# Editing an antibody Fv against PTS sugar transporter subunit IIA

The target was PTS sugar transporter subunit IIA from *Aerococcus*, possibly a single domain of it.

Target sequence (residues named without a prefix): MNPSFEGLVSYYPIESVKDRFTVYEKFEKVCQKHQIIDKDYRLSNEFLKREEAGDIEIAPGVVMPHWKDSKILESKIIISPLRPSLAKWNEEIDEVVLVIAVIIKENENETTLKQIISFIQALAKEDFINQLLNGEDFEK

Starting Fv (heavy chain H: and light chain L:, each numbered sequentially): VH: QVQLQESGAEVMKPGASVKISCKATGYNLDMQPLEWVKQRPGHGLEWIGEILALLNYAYYNEKFKGKATFTADTSSNTAYMQLSSLTSEDSAVYYCARFTWLANYWGQGTTLTVSS VL: DIELTQSPATLSVTPGDSVSLSCRASQSVGTDLHWYQQKSHESPRLLIKYASKSASGIPSRFSGSGSGTDFTLSINSVETEDFGMYFCQQQHSLPYTFGGGTKLEIK

A model of the two together, with the target as the first chain:
């Protein structure tokens, strides 16, 4: 039995963005709208800080910006195909076709934490990454 | 480039505890699992478990519960495995590893000898 | 736990021979089965991922096949550098498990 992604995972295609800063700003705004973060919390800045530490590309053309903070009100995973892709993400990462944002509440409850763990473990599997690249089946 | 560098060989007495380190470079421990594997001479490989440092979550193979404890220090990008109440059965090479769909990375191994 | 049974335990061959190594899972692992080579005093080296896909830099004489419960690693025309241990590993279900290994040795 697969763990439920209902409420934790959102499918959020992004159209015609010019750069990664705009992508991060869209994540910030949707998280403010859904009360994942407060309206004055700058999630986009935190994603950029994490990016400077490197190691966010998890598969060719797939990046996983992620952040954990005590000021995050609810954990969320956002699956965002880019339509069209970005030819250049930053100085180290070229084309990006899929962005998976992982936003983690500090001291998360056990049920939600197990769902996050299961999702991250699934990202180690080629079949799951390919499914994310090709499908929209994770909406709920 | 990802590299996993383990601490050096250890010789320990029965009943002691030991802490093996695994320092990652080119790889951040904060989201991706780090695996621990045991290999005794002439035996196969045994998966001990994994740690997801950002989530403060460790999963242990049932066989190693109570024997192994995983911790990590994300500021130094270093993972640790402590083995307690050592016996001769704990004499082995211990690997840290990272399994991704892109590639698998392995430390060089830490030889532990528990002498009677 | 998913048990992986490798056979044979030992293969004694002459360089130039072609061999097949078997790995059988106690329940289906789909294609989430990986093959490693390990030479004396070295860390394991990934040969085949996902049953049939070569890892980067692996010679074409190594190939894998199978799905579900029955898997095969084939080595076409064994070279002297190929002698050592071979392990299969499943990453389908926790706990991850390895086969007991097949030793490939010179005849």
């Amino acid at each position: 039995m697969n763990p439920s992604f209902e409420g934790l995972v959102s499918y959020y295609p992004i159209e015609s963005v010019k750069d990664r800063f705009t992508v991060y700003e869209k994540f910030e705004k949707v998280c403010q709208k859904h009360q994942i973060i407060d309206k004055d919390y700058r999630l986009s800045n935190e994603f950029l800080k994490r990016e400077e530490a490197g190691d966010i590309e998890i598969a060719p053309g797939v990046v996983m910006p992620h952040w954990k903070d005590s000021k995050i009100l609810e954990s969320k995973i956002i699956i965002s195909p880019l339509r069209p892709s970005l030819a250049k993400w930053n100085e180290e990462i070229d084309e990006v076709v899929l962005v998976i944002a992982v936003i983690i509440k500090e001291n998360e409850n056990e049920t939600t934490l197990k769902q996050i763990i299961s999702f991250i473990q699934a990202l180690a599997k080629e079949d799951f990454i390919n499914q994310l690249l090709n499908g929209e089946d994770f909406e709920k | 480039q990802v590299q996993l560098q383990e601490s050096g060989a250890e010789v320990m007495k029965p009943g002691a505890s030991v802490k093996i380190s695994c320092k990652a470079t080119g790889y951040n421990l904060d989201m991706q699992p780090l695996e621990w594997v045991k290999q005794r001479p002439g035996h196969g490989l045994e998966w001990i478990g994994e740690i997801l440092a950002l989530l403060n979550y460790a999963y242990y193979n049932e066989k190693f519960k109570g024997k192994a404890t995983f911790t990590a220090d994300t500021s130094s990008n270093t993972a640790y495995m402590q083995l307690s109440s050592l016996t001769s059965e704990d004499s082995a090479v211990y690997y840290c590893a990272r399994f991704t769909w892109l590639a698998n990375y392995w430390g060089q191994g830490t030889t532990l000898t528990v002498s009677s | 736990d998913i048990e992986l049974t490798q056979s044979p335990a030992t293969l004694s061959v002459t360089p130039g021979d072609s061999v097949s190594l078997s790995c059988r899972a106690s329940q289906s692992v789909g294609t989430d089965l990986h093959w490693y080579q390990q030479k004396s005093h070295e860390s394991p080296r990934l040969l085949i991922k996902y049953a049939s896909k070569s890892a980067s830099g692996i010679p074409s004489r190594f190939s894998g096949s199978g799905s579900g419960t029955d898997f095969t690693l084939s080595i076409n025309s064994v070279e002297t550098e190929d002698f050592g241990m071979y392990f299969c590993q499943q990453q389908h279900s926790l706990p991850y498990t390895f086969g007991g290994g097949t030793k490939l040795e010179i005849k």

All structures and binding outcomes here were computed, and none was measured.

## Round 1: H:D30K

H:Asp30 formed a salt bridge with Arg50 and a hydrogen bond to His66. With lysine there, computed binding went down sharply. The complex could not be placed with confidence, plausibly because a positive charge now faced Arg50.

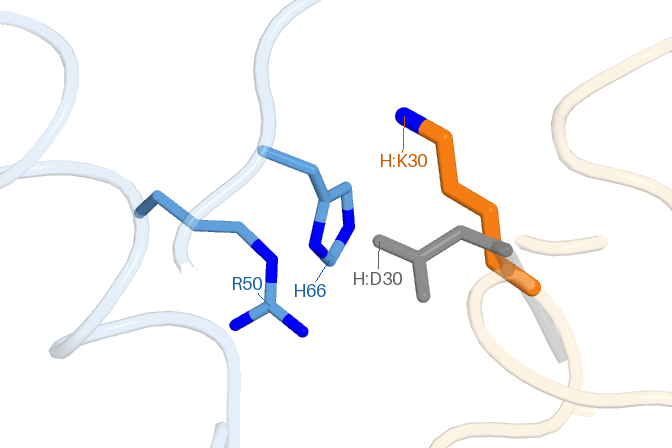
H:D30K near Arg50 and His66, with the old side chain gray, the new one orange and target residues blue. Only one of the repeated predictions is pictured each time, with dashes for its possible hydrogen bonds; only those that persist from model to model count as bonds in the text.

## Round 2: H:L54E

H:Leu54 lay against His66 and Ile104, its backbone hydrogen-bonded to Lys68. Glutamate was predicted to boost binding greatly, and this design became the parent. Only the backbone bond remained at this position, while L:Thr31 and L:Asp32 gained hydrogen bonds to Glu126. An acid may suit the neighborhood of Lys68, but the contacts did not clearly explain so large a gain.

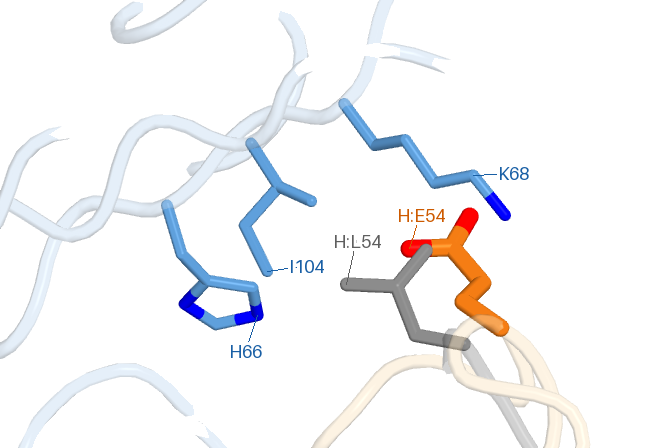
H:L54E with His66, Lys68 and Ile104.

## Round 3: H:L102Y, L:K53I and L:L94F

H:Leu102 touched Glu57, L:Lys53 paired with Glu126, and L:Leu94 grazed Gln121. Together, the edits were predicted to diminish binding. The pose shifted, with H:Tyr102 against Ile58, Ala59 and Pro60, and L:Phe94 against Gln121. Losing the salt bridge and other bonds to Glu126 may have outweighed those contacts.

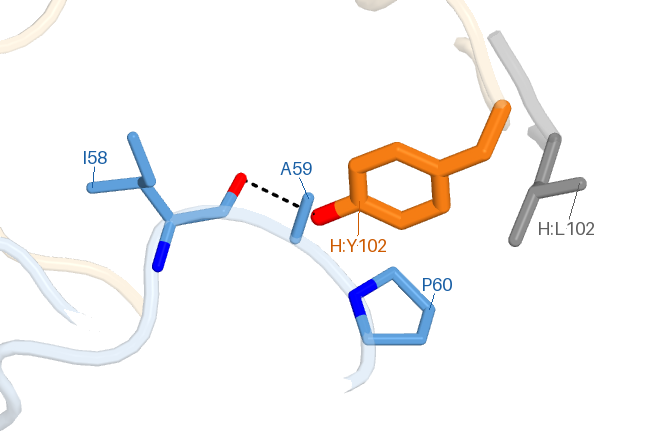
H:L102Y with Ile58, Ala59 and Pro60, the old binder overlaid on the new pose.

## Round 4: H:N28D

H:Asn28 only brushed Ala53. Computed binding fell steeply with aspartate, which rested against Ala53 without a charged partner. The contacts offered little explanation for the size of the drop.

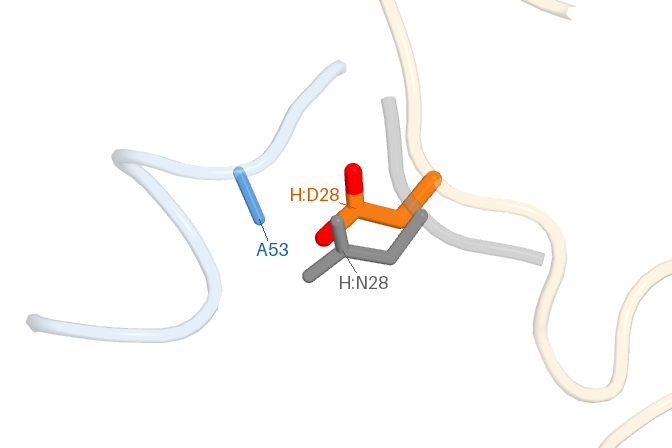
H:N28D beside Ala53.

## Round 5: H:M31Q

H:Met31 nestled among His66, Val102, Ile104 and Ile120. Glutamine was predicted to diminish binding severely. It hydrogen-bonded to Arg50 and the Met64 backbone but left the original patch, suggesting that polar bonds were a poor trade for hydrophobic contact here.

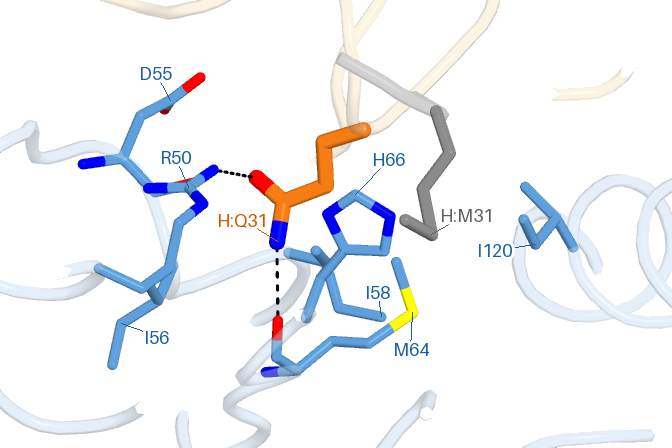
H:M31Q and its surroundings, including Arg50, Met64, His66 and Ile120.

## Round 6: L:Y50E

L:Tyr50 leaned on Glu126 and hydrogen-bonded to the Ala124 backbone. Glutamate left computed binding about level, so the parent stayed. It touched Lys125 and bonded to the Glu126 backbone, benefits perhaps offset by the like charges of Glu126 and Asp127.

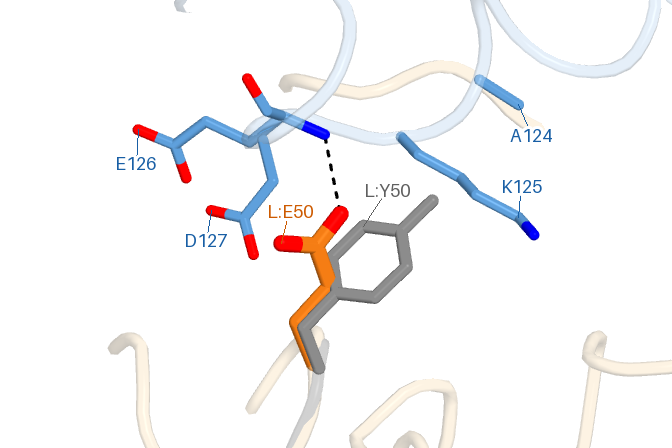
L:Y50E with Ala124, Lys125, Glu126 and Asp127, the old binder overlaid on the new pose.

## Round 7: H:R98D

H:Arg98 made a salt bridge with Asp55. Reversing its charge sent computed binding far down. The aspartate found no stable target contact, and the loss of a positive partner for Asp55 probably contributed.

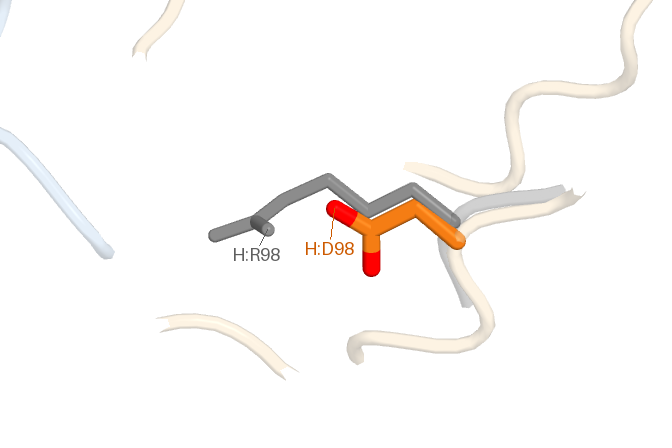
H:R98D, the old binder overlaid on the new pose, with no target residue close enough to draw.

## Round 8: H:L52D

H:Leu52 sat against the helix residues Ile117 and Ile120. Aspartate was predicted to diminish binding substantially. It kept Ile117 but lost Ile120, and burying a charge against this nonpolar surface was probably costly.

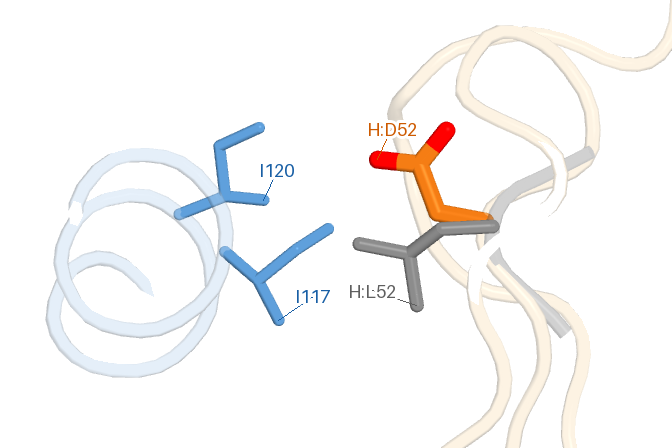
H:L52D with Ile117 and Ile120.

## Round 9: H:P33I

H:Pro33 scarcely reached Ile120. Computed binding held steady with isoleucine, which was not kept. It contacted Ile120 and Gln121, and H:Glu54 gained a salt bridge with Lys68, yet these additions brought no evident benefit.

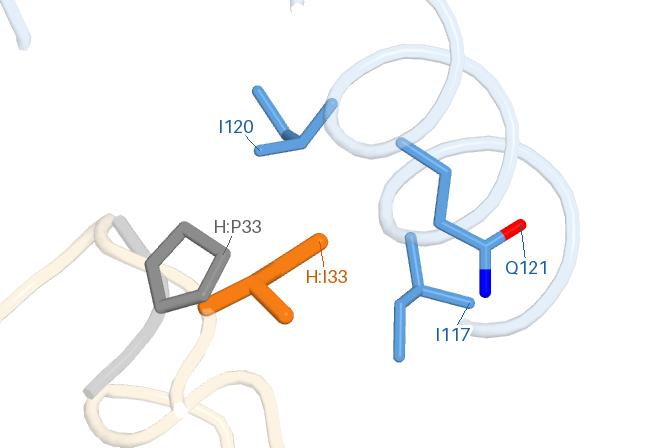
H:P33I with Ile117, Ile120 and Gln121.

## Round 10: H:Y57V

H:Tyr57 rested on Ile117. Valine made little difference to predicted binding, and the parent stood. It touched both Leu113 and Ile117, suggesting that a small nonpolar group could do the ring's job.

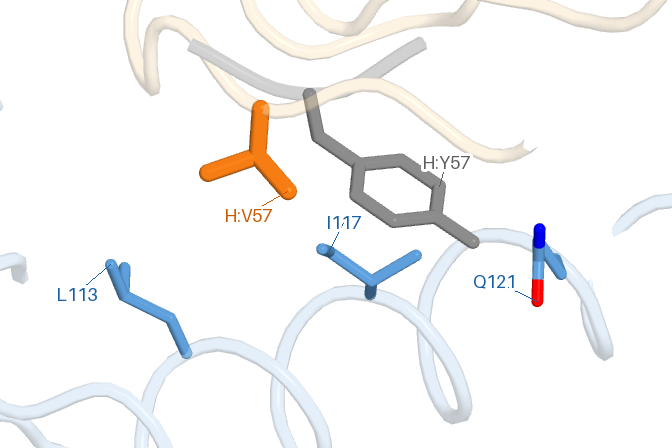
H:Y57V with Leu113, Ile117 and Gln121.

## Round 11: H:P33F

The parent still had H:Pro33, just skimming Ile120. With phenylalanine, computed binding went up, giving a new parent. The ring met Ile120 and Gln121, and the H:Glu54 salt bridge to Lys68 appeared again. Isoleucine had achieved both, so the larger, flatter side chain may simply have filled the space better.

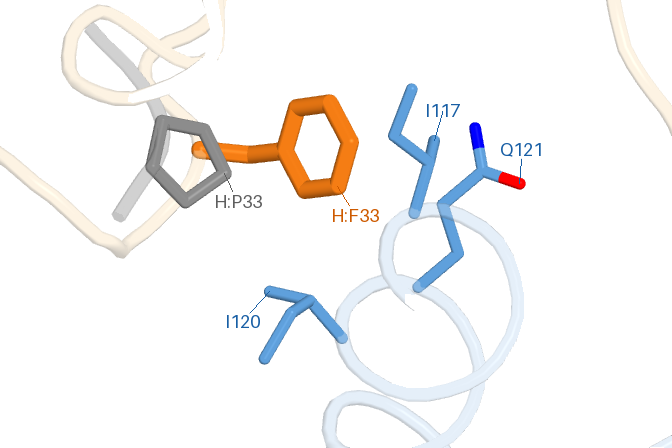
H:P33F with Ile117, Ile120 and Gln121.

## Round 12: H:N28I

In this parent, H:Asn28 lightly touched Arg50, Ala53, Gly54 and Asp55. Isoleucine left computed binding essentially unchanged and was not retained. It settled against Ala53, so the position apparently did not need its polar amide.

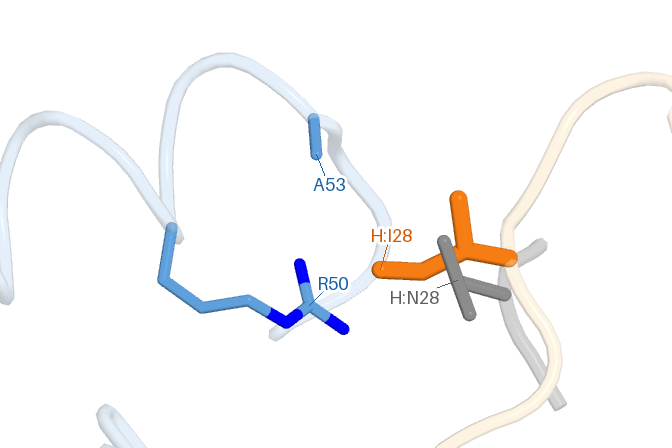
H:N28I with Arg50 and Ala53, the old binder overlaid on the new pose.

## Round 13: H:G26P, H:N28D and H:D30E

H:Gly26 grazed Asp55, H:Asn28 brushed Arg50 and its neighbors, and H:Asp30 engaged Arg50 and His66. Computed binding went down for the combination. H:Pro26 stayed peripheral, both acids paired with Arg50, and H:Asp28 took over the His66 hydrogen bond. Crowded negative charges or a stiffer loop might have hurt, but no single edit could be blamed.

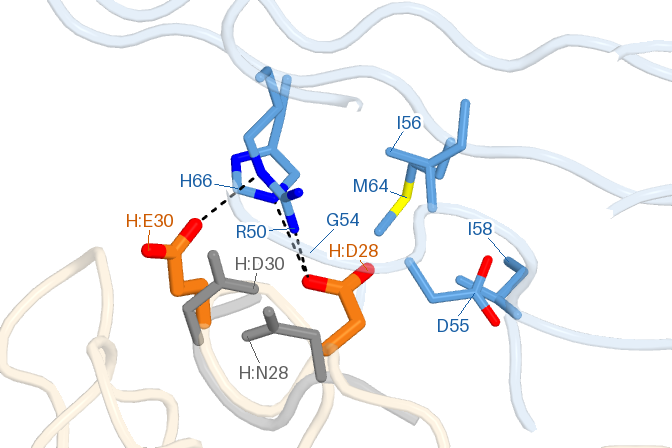
H:N28D and H:D30E among target residues including Arg50, Asp55 and His66.

## Round 14: H:N28I, H:M31L and L:G30S

H:Asn28 made glancing contacts around Ala53, H:Met31 touched Met64, His66 and Ile104, and L:Gly30 had no lasting contact. Predicted binding was about the same, so the parent remained. H:Ile28 met Arg50 and Ala53, and L:Ser30 hydrogen-bonded to Asp127. H:Leu31 lay against His66, Val102 and Ile104, apparently preserving methionine's hydrophobic role.

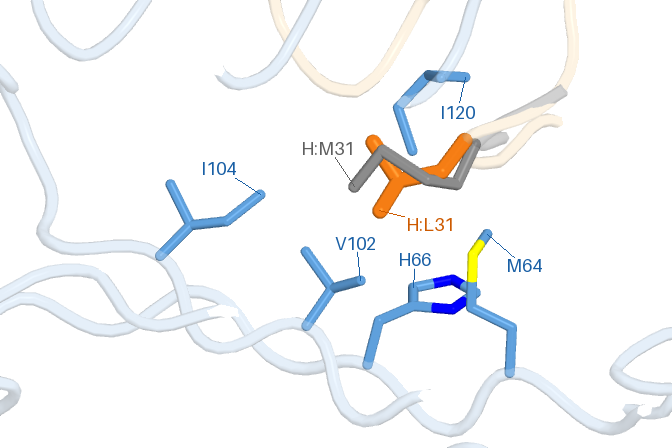
H:M31L with Met64, His66, Val102, Ile104 and Ile120.

## Round 15: L:Y50E

L:Tyr50 now bonded to the backbones of Ala124 and Glu126 while lying against Glu126. Glutamate again left computed binding roughly flat and was set aside. It kept the Glu126 backbone bond despite the acids nearby, suggesting that the ring was dispensable.

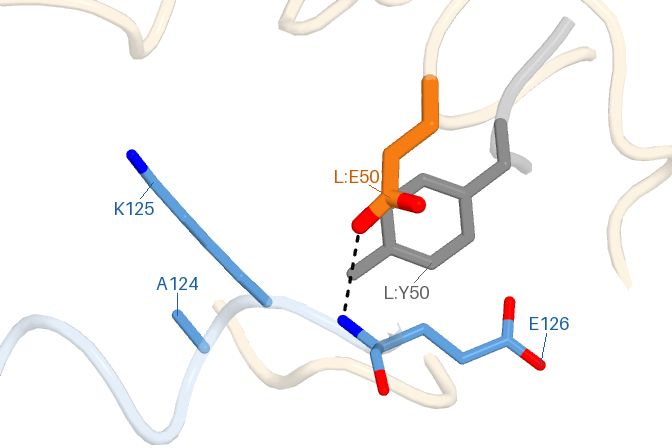
L:Y50E with Ala124, Lys125 and Glu126.

## Round 16: H:N28I, H:M31L and H:Q32F

H:Asn28 skimmed the area around Ala53, H:Met31 touched Met64, His66 and Ile104, and H:Gln32 rested on Ile58. The set was predicted to boost binding and became the parent. H:Ile28 contacted Arg50 and Ala53, H:Leu31 met His66, Ile104 and Ile120, and H:Phe32 spanned Ile58 and His66. Round 14 had included the first two edits without a gain, which hinted at the aromatic ring, although H:Q32F was never tested alone.

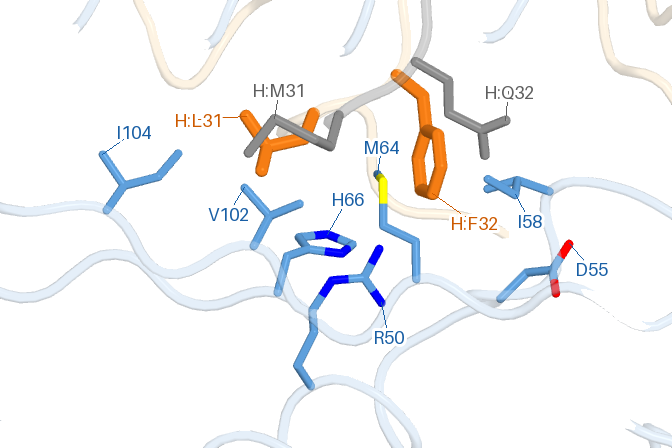
H:M31L and H:Q32F among target residues including Ile58, Met64, His66 and Ile104.

## Round 17: H:L31I, H:R98E and L:Y96F

H:Leu31 lay against His66, Ile104 and Ile120, H:Arg98 grazed Asp55, and L:Tyr96 hydrogen-bonded to Gln121. Computed binding went down, and the edits were dropped. H:Ile31 stayed in the hydrophobic patch, but neither H:Glu98 nor L:Phe96 held a target contact. The missing hydroxyl and an acid near Asp55 were plausible, inseparable causes.

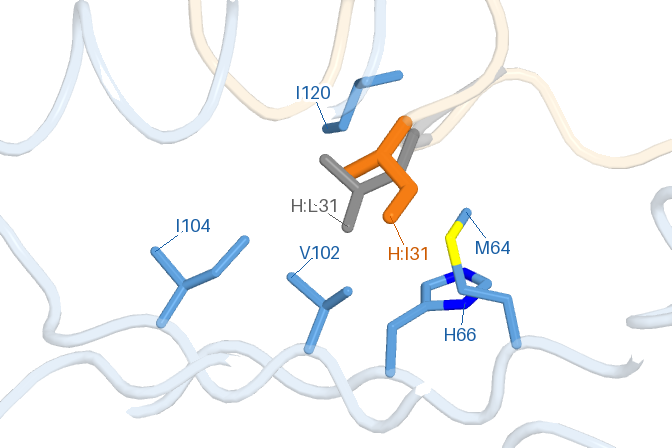
H:L31I with Met64, His66, Val102, Ile104 and Ile120.

## The best design

The round 16 design was best overall, carrying H:N28I, H:M31L, H:Q32F, H:P33F and H:L54E. Its interface was modelled confidently, and its predicted binding was far above that of the start.

Final sequence: VH: QVQLQESGAEVMKPGASVKISCKATGYILDLFFLEWVKQRPGHGLEWIGEILAELNYAYYNEKFKGKATFTADTSSNTAYMQLSSLTSEDSAVYYCARFTWLANYWGQGTTLTVSS VL: DIELTQSPATLSVTPGDSVSLSCRASQSVGTDLHWYQQKSHESPRLLIKYASKSASGIPSRFSGSGSGTDFTLSINSVETEDFGMYFCQQQHSLPYTFGGGTKLEIK

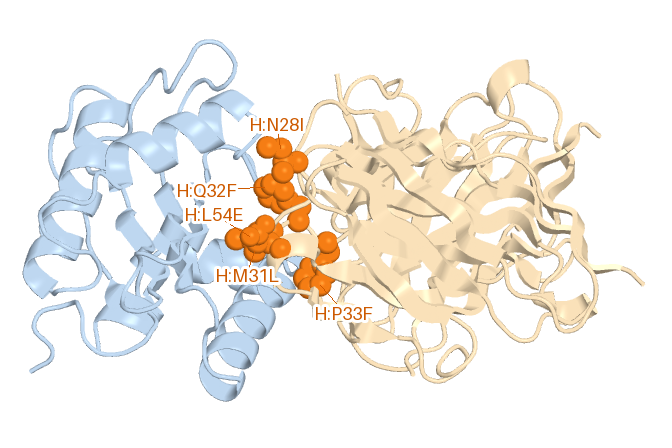
The final complex, with the target pale blue, the binder pale orange and side chains changed from the start as orange spheres.

## What the predictions favored

The predictions favored a hydrophobic center: methionine or leucine at H:31 against His66 and Ile104, leucine at H:52 against Ile120, and phenylalanine at H:33 against Ile120 and Gln121. Phenylalanine at H:32 probably helped cover Ile58 and His66. H:Leu55 and H:Trp101, never edited, extended the contact to Leu113 and Pro60, respectively.

Around that center, the models preferred complementary charges, with H:Asp30 at Arg50, H:Glu54 at Lys68 and arginine at H:98 near Asp55. L:Lys53 at Glu126 and L:Tyr96 at Gln121 also looked worth keeping, though both were changed only in combinations. H:57 tolerated valine, and L:50 tolerated glutamate.

The choices to avoid, by these predictions, were lysine at H:30, acids at H:28, H:52 or H:98, and glutamine at H:31. Extra contacts alone did not guarantee better computed binding, especially when they came at the cost of hydrophobic packing or an existing charge pair.